# Antibody Fv variants against a TonB C-terminal domain protein

The starting design is an antibody Fv whose heavy chain (HC) and light chain (LC) sit across strands, loops and a short helix of a TonB C-terminal domain-containing protein from Candidatus Desantisbacteria. All structures and binding effects here come from computation, not measurement.

Target sequence: MGEAGGKGMTEQAEEEIIADVSDLDSPIRVIKYIGVECPFLSYKGMKGLILLKILIDGDGNPVRIEIIRNDLEQFPSFSENAIKAVRKWQFSKPMINNSPVCVWYILPIRFKG

Starting design: VH: EVQLVQSGAEVKKPGSSVKVSCKASGGTLNNYPASWVRQAPGQGLEWMGGIIIVLDLVNYAQKFQGRVTITADESTSTAYMELSSLRSEDTAVYYCARGADPLATAFAGLDSWGQGTLVTVSS VL: NFMLTQPHSVSESPGKTVTISCTRSSGNIGSHNIYWYQQRPGSAPTTVIYRKNKRASGVPDRFSGSIDSSSNSASLTISGLKTEDEADYYCQSRDKSLNSMVFGGGTKLTVL

A model of the two together, with the target as the first chain:
């Protein structure tokens, strides 16, 4: 049961198939948005930037999410809530020459308190 | 709109180093690809390298690898380019410029340009 | 690893149309975005076209960009030429393998 789901492309093949946002015909847009909740009232007022690296498939679905910067890492629920929300988002379809591609997209989530 | 303001012109001797600054006002450099591009007198544009400050990502053109160092100060939204072991051929106007796509990891294209910094290398 | 080749100079009369070519030496030009910069004498460059054919803010619609896959080239077309269009024009694309920028050699446009 790990055959197709557990096996990705080689790192070199992924880089050649997966586009950069700068190569797209148009910028990625968020089509369906779910707000990121602050985890607890006692955490209100905390500030920080979380950068999520999101693999978006040709249909605009977020299929992989990685944290690449977390200013609030001492409080894991901030990033957990961000990822929980973003999994439910829908993005515009990434296209090059009007053909669907996969793209890595970096999403800033700023908690401003 | 963002304005990129660079440090002033410099006259340097061969073998020395120069450090040029580029500060964003009316916007930020921090989450955009920022590049350094130089232009020798009567010549074309030449990419030297770039930085994406919030990602701590720096890349250099192969020609300048080992002589160029690009750094930044996130708190002031300022990028720096230092070129060492200067030669007369390094006489040029040095531009900083910002990419159009926030948080792209690619140095793809440029949207906003600084005014340029003339560096003259002469004995 | 590729080069972008531009004609060294082009000239045309006011009110006419000029096309500046940018030919990619290897790899499919249509698989990558192309950018165009204008540099007037004594000034910093400004961006006129990004993402192949999109005009930068404030750029008149008489400027347009296009791709020709058969000749593996990009073109900047300026219609209704004005004397203020006299400048050097550079095309540029990204080298994906090096994550670096490659500029064309530049084209001097003279408006006579």
């Amino acid at each position: 049961m790990g055959e197709a789901g557990g096996k990705g492309m080689t790192e070199q093949a992924e880089e050649e198939i997966i586009a950069d946002v700068s190569d797209l015909d148009s910028p990625i847009r968020v089509i369906k948005y779910i707000g990121v909740e602050c985890p607890f009232l006692s955490y209100k007022g905390m500030k920080g930037l979380i950068l999520l690296k999101i693999l978006i498939d040709g249909d605009g679905n977020p299929v992989r999410i990685e944290i690449i910067r977390n200013d609030l890492e001492q409080f894991p629920s901030f990033s957990e809530n961000a990822i929980k929300a973003v999994r439910k988002w829908q993005f515009s379809k990434p296209m090059i020459n009007n053909s669907p591609v996969c793209v890595w997209y970096i999403l800033p989530i700023r908690f401003k308190g | 709109e963002v304005q990129l303001v660079q440090s002033g012109a410099e006259v340097k001797k061969p073998g020395s180093s120069v450090k040029v600054s580029c500060k964003a006002s009316g916007g930020t450099l921090n989450n955009y690809p920022a590049s350094w591009v130089r232009q020798a007198p009567g010549q074309g544009l030449e990419w030297m390298g770039g930085i994406i400050i919030v990602l701590d990502l720096v890349n250099y053109a192969q020609k300048f690898q080992g002589r160029v160092t690009i750094t930044a100060d996130e708190s002031t939204s300022t990028a720096y380019m230092e070129l060492s072991s200067l030669r007369s051929e390094d006489t040029a106007v040095y531009y900083c410029a910002r990419g159009a796509d926030p948080l792209a990891t690619a140095f793809a294209g440029l949207d906003s340009w600084g005014q340029g910094t003339l560096v003259t290398v002469s004995s | 690893n590729f080069m972008l080749t531009q004609p060294h100079s082009v000239s045309e009369s006011p009110g006419k149309t000029v096309t500046i070519s940018c030919t990619r030496s290897s790899g499919n030009i249509g698989s990558h975005n192309i950018y165009w910069y204008q540099q007037r004498p004594g000034s910093a460059p400004t961006t006129v076209i990004y993402r192949k054919n999109k005009r930068a803010s404030g750029v008149p619609d008489r400027f347009s960009g296009s791709i020709d896959s058969s000749s593996n080239s990009a073109s900047l077309t300026i219609s209704g030429l004005k004397t203020e269009d006299e400048a050097d024009y550079y095309c540029q694309s990204r080298d994906k393998s090096l994550n670096s920028m490659v500029f064309g050699g530049g084209t001097k446009l003279t408006v006579l």

Numbering is sequential along each chain, and residues without an HC or LC label belong to the target. HC V54, HC L55 and HC L103 cover a hydrophobic strand patch formed by L51, I106 and P108, while HC E74 pairs with R69. LC N33 and LC R51 hydrogen-bond to the backbone around L24, LC G30 and LC K52 hold N97, and LC R94 pairs with D20.

## HC D56G and LC S31G

D to G at HC position 56, with S to G at LC position 31, yields a binder predicted to be equivalent to the start. HC 56 has no stable contact in either form, and LC S31 only grazes I96 and N97, so these side chains probably contribute little. Elsewhere, HC D101 settles against S22 and LC R51 loses its bond to L24. The start remains the current lead.

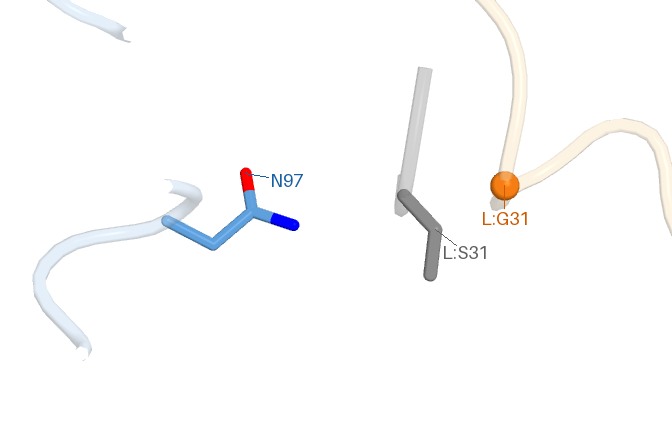
LC S31G near target N97, with the old side chain in gray, the new in orange and target residues in blue. Only one of the repeated predictions is pictured each time, with dashes for its possible hydrogen bonds; the text goes by what most predictions agree on, which may be fewer bonds.

## HC A106S

For A to S at HC position 106, the computed verdict is stabilizing for binding. In this CDR-H3 position, alanine merely brushes D20 and S22, whereas serine hydrogen-bonds to both. A small hydroxyl appears to suit these polar neighbors without crowding them. LC H32 also engages D23, and this mutant becomes the current lead.

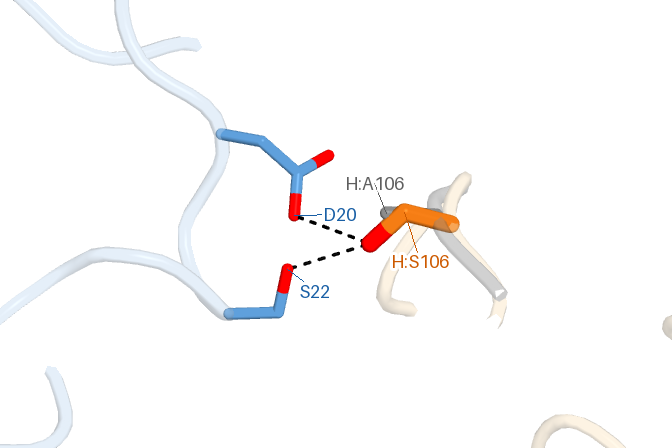
HC A106S with target D20 and S22.

## LC R51K

Predicted binding, given R to K at LC position 51, drops. The CDR-L2 arginine bonds to the L24 backbone and rests against P27, while lysine only skims V21, S22 and L24. LC H32 also releases D23. Since the charge is unchanged, arginine's reach and flat guanidinium group are probably what matter. Arginine stays.

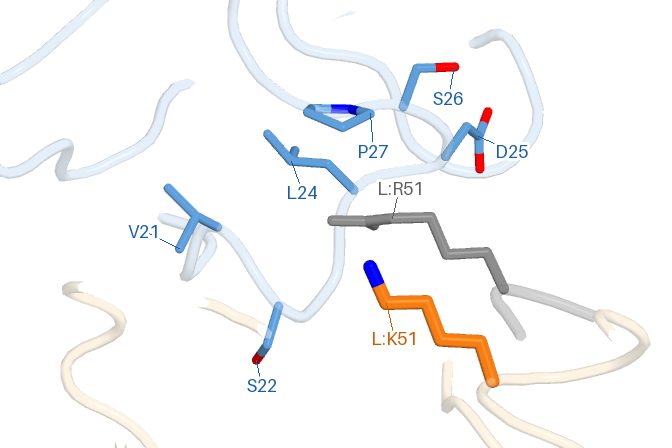
LC R51K with target V21, S22, L24 and P27.

## HC N31D and LC I34L

Put simply, N to D at HC position 31, with I to L at LC position 34, is predicted to make the Fv stick more tightly. HC N31 has no lasting partner, but aspartate forms a salt bridge from CDR-H1 to R110. LC 34 makes no steady contact either way, and LC R94 gains a bond to S22. The new charge pair is a plausible contributor, though neither replacement is tested alone. Both enter the current lead.

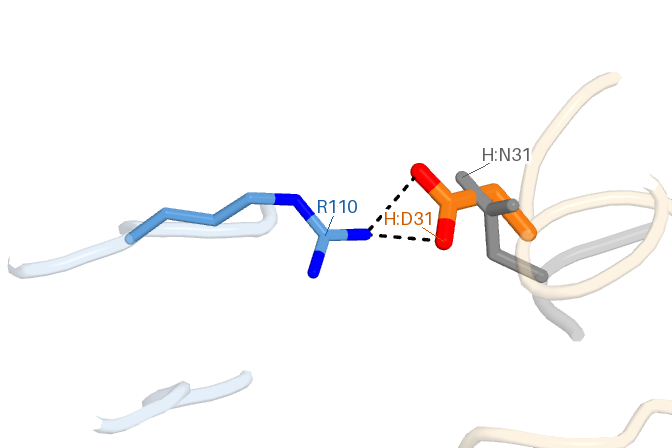
HC N31D with target R110.

## LC G30Y and LC N33R

With G to Y at LC position 30 and N to R at LC position 33, modelled affinity goes down. In CDR-L1, tyrosine lies against N97 in place of glycine's backbone bond. Arginine keeps the L24 bond, trades S22 for D23 and pairs with D25. However, LC H32 loses D23 and LC R51 leaves P27, suggesting that the added bulk displaces useful neighbors. The blame cannot be divided, and neither replacement is kept.

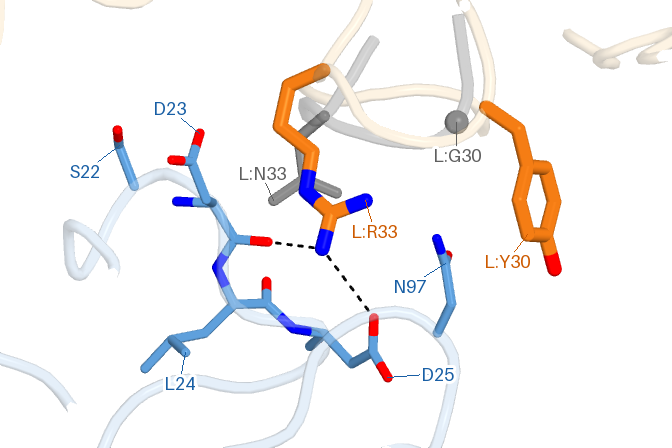
LC G30Y and LC N33R with target S22, D23, L24, D25 and N97.

## HC A104Q and LC K54L

It seems that A to Q at HC position 104, with K to L at LC position 54, is unfavorable to predicted binding. Glutamine presses against V21, which alanine hardly reaches, but leucine cannot make lysine's bond to the D25 backbone. The HC T105 bond to D20 and the HC S106 bond to S22 also disappear. These polar losses may outweigh the extra packing, and both replacements are dropped.

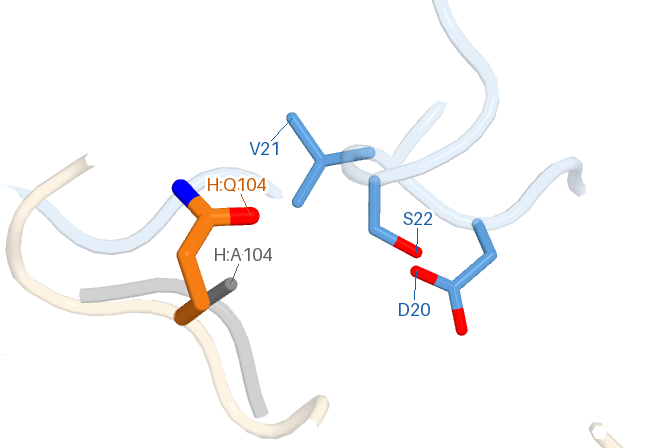
HC A104Q with target D20, V21 and S22.

## HC A104S

A to S at HC position 104 yields a binder expected to match the current lead. Where alanine grazes V21, serine bonds to D20. HC D101 meets S22, but LC R94 loses its bond there, so gains and losses may cancel. Alanine is retained.

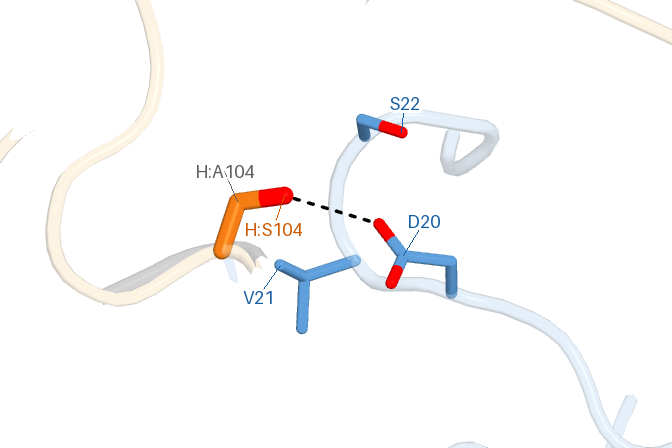
HC A104S with target D20, V21 and S22.

## LC R51F

The predicted verdict on R to F at LC position 51 is destabilizing. Phenylalanine loses both the L24 backbone bond and the P27 packing, leaving only a faint contact with S22. Together with the lysine mutant, this suggests that neither a flat group nor a positive charge is enough alone. The current lead is unchanged.

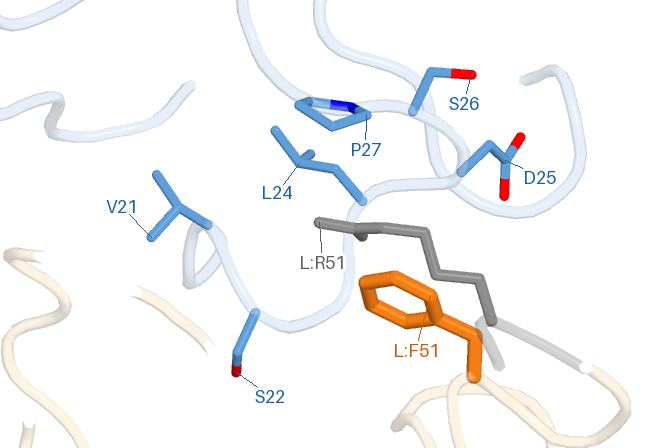
LC R51F with target S22, L24 and P27.

## HC L103K and LC K52H

Computed binding, given L to K at HC position 103 and K to H at LC position 52, drops sharply. The CDR-H3 leucine nestles among L51, I106 and P108, whereas lysine turns to V21 and Y105 and makes a backbone bond with I106. HC V54 and HC L55 lose some packing too, and the LC histidine gives up the N97 bond. A charged side chain probably suits the hydrophobic patch poorly, although the two effects are not separated. Neither replacement is carried forward.

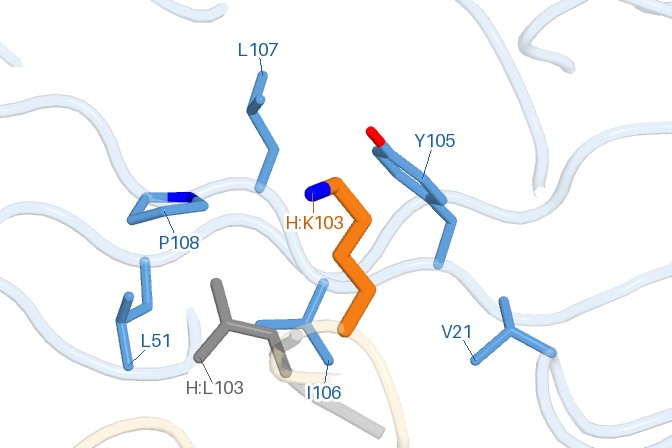
HC L103K with target V21, L51, Y105, I106 and P108.

## HC S106A

In plain terms, S to A at HC position 106 is predicted to make the Fv stick less tightly. Removing the hydroxyl removes its bonds to D20 and S22, and HC T105 also lets go of D20. This reversal supports the value of serine in a second background, and serine stays.

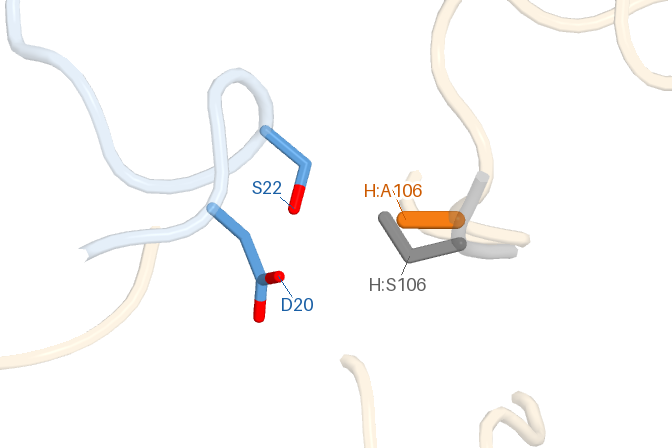
HC S106A with target D20 and S22.

## LC K52R and LC K54L

With K to R at LC position 52 and K to L at LC position 54, expected affinity is down. Arginine preserves the N97 bond and adds a salt bridge to D25. Leucine forfeits the D25 backbone bond, and LC H32 no longer rests on D23. Both mutants carrying this leucine fare worse, which makes it a suspect, but it is never tested alone. The pair is set aside.

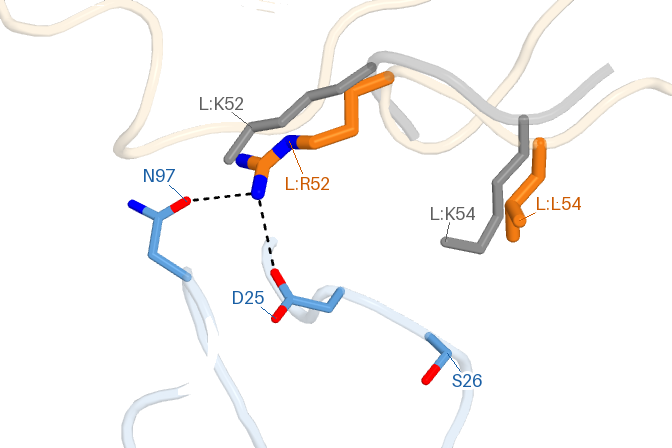
LC K52R and LC K54L with target D25, S26 and N97.

## HC I52L

I to L at HC position 52, placed in the current lead, appears favorable to modelled binding. Neither side chain contacts the target steadily, so the effect is probably indirect, perhaps through the shape of CDR-H2. HC L55 shifts from I106 to I68, HC D101 meets S22, and HC T105 loses its D20 bond. These exchanges do not clearly explain the gain. The mutant becomes the current lead.

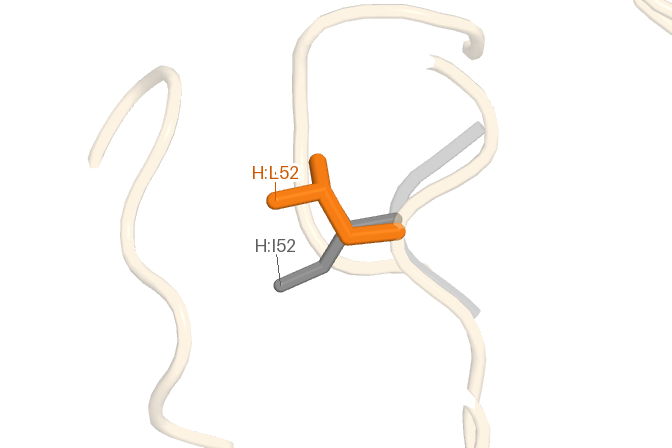
HC I52L, with no target residue close enough to be drawn.

## LC G30A

G to A at LC position 30 yields a binder computed to be equivalent to the current lead. The bond to N97 is a backbone contact and survives the added methyl group, which gains nothing new. Glycine is retained.

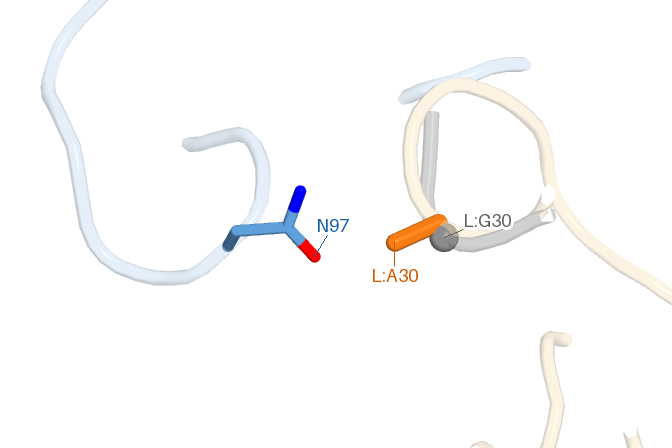
LC G30A with target N97.

## LC K54E

For K to E at LC position 54, the predicted verdict is neutral. In the current lead, lysine only brushes D25 and S26, and glutamate makes no stable contact. A positive charge here therefore seems dispensable. LC R51 also loses its L24 bond, suggesting that this bond alone does not account for arginine's value. The replacement is not adopted.

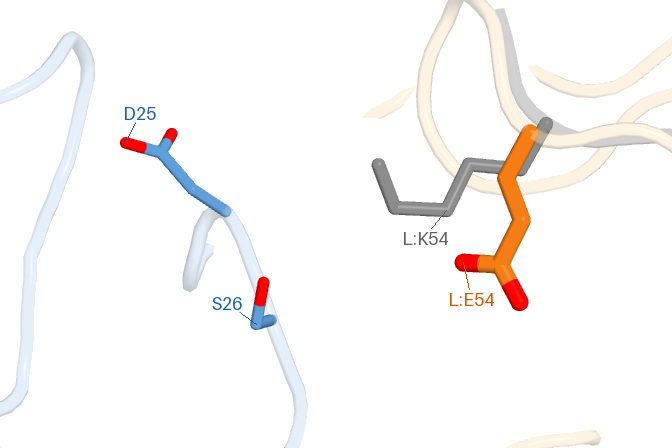
LC K54E with target D25 and S26.

## The final design and what the target wants

The best design carries HC N31D, HC I52L, HC A106S and LC I34L. It is predicted to bind far better than the start, and its interface is modelled with confidence.

Final design: VH: EVQLVQSGAEVKKPGSSVKVSCKASGGTLNDYPASWVRQAPGQGLEWMGGILIVLDLVNYAQKFQGRVTITADESTSTAYMELSSLRSEDTAVYYCARGADPLATSFAGLDSWGQGTLVTVSS VL: NFMLTQPHSVSESPGKTVTISCTRSSGNIGSHNLYWYQQRPGSAPTTVIYRKNKRASGVPDRFSGSIDSSSNSASLTISGLKTEDEADYYCQSRDKSLNSMVFGGGTKLTVL

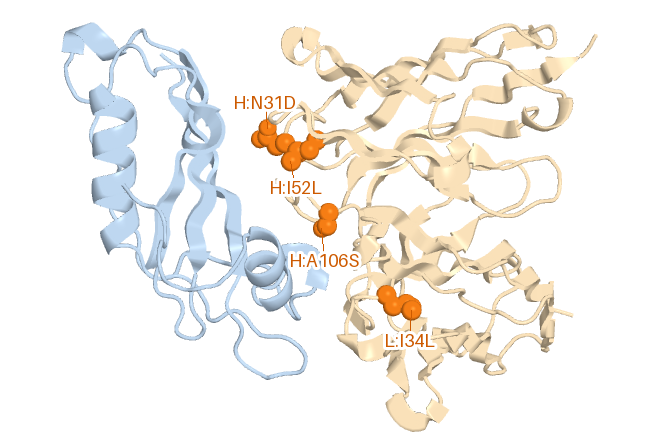
The whole final complex, with the target in pale blue, the binder in pale orange and side chains that differ from the start as orange spheres.

On the strands, the predictions favor aliphatic side chains at HC 54, 55 and 103, covering L49, L51, I68, I106 and P108, with leucine in support at HC 52. Acidic residues at HC 31 and 74 complement R110 and R69.

From D20 to P27, they favor well-placed polar groups: serine at HC 106, histidine at LC 32, asparagine at LC 33, and arginine at LC 51 and 94. Single replacements support HC S106 and LC R51 most directly. A small residue at LC 30 and lysine at LC 52 serve N97.

The predictions argue against removing the HC 106 hydroxyl or replacing LC R51. Paired replacements also caution, less conclusively, against charge at HC 103, bulk at HC 104 or LC 30 and 33, histidine at LC 52 and leucine at LC 54. A new contact, even a salt bridge, may not pay off when established neighbors lose theirs.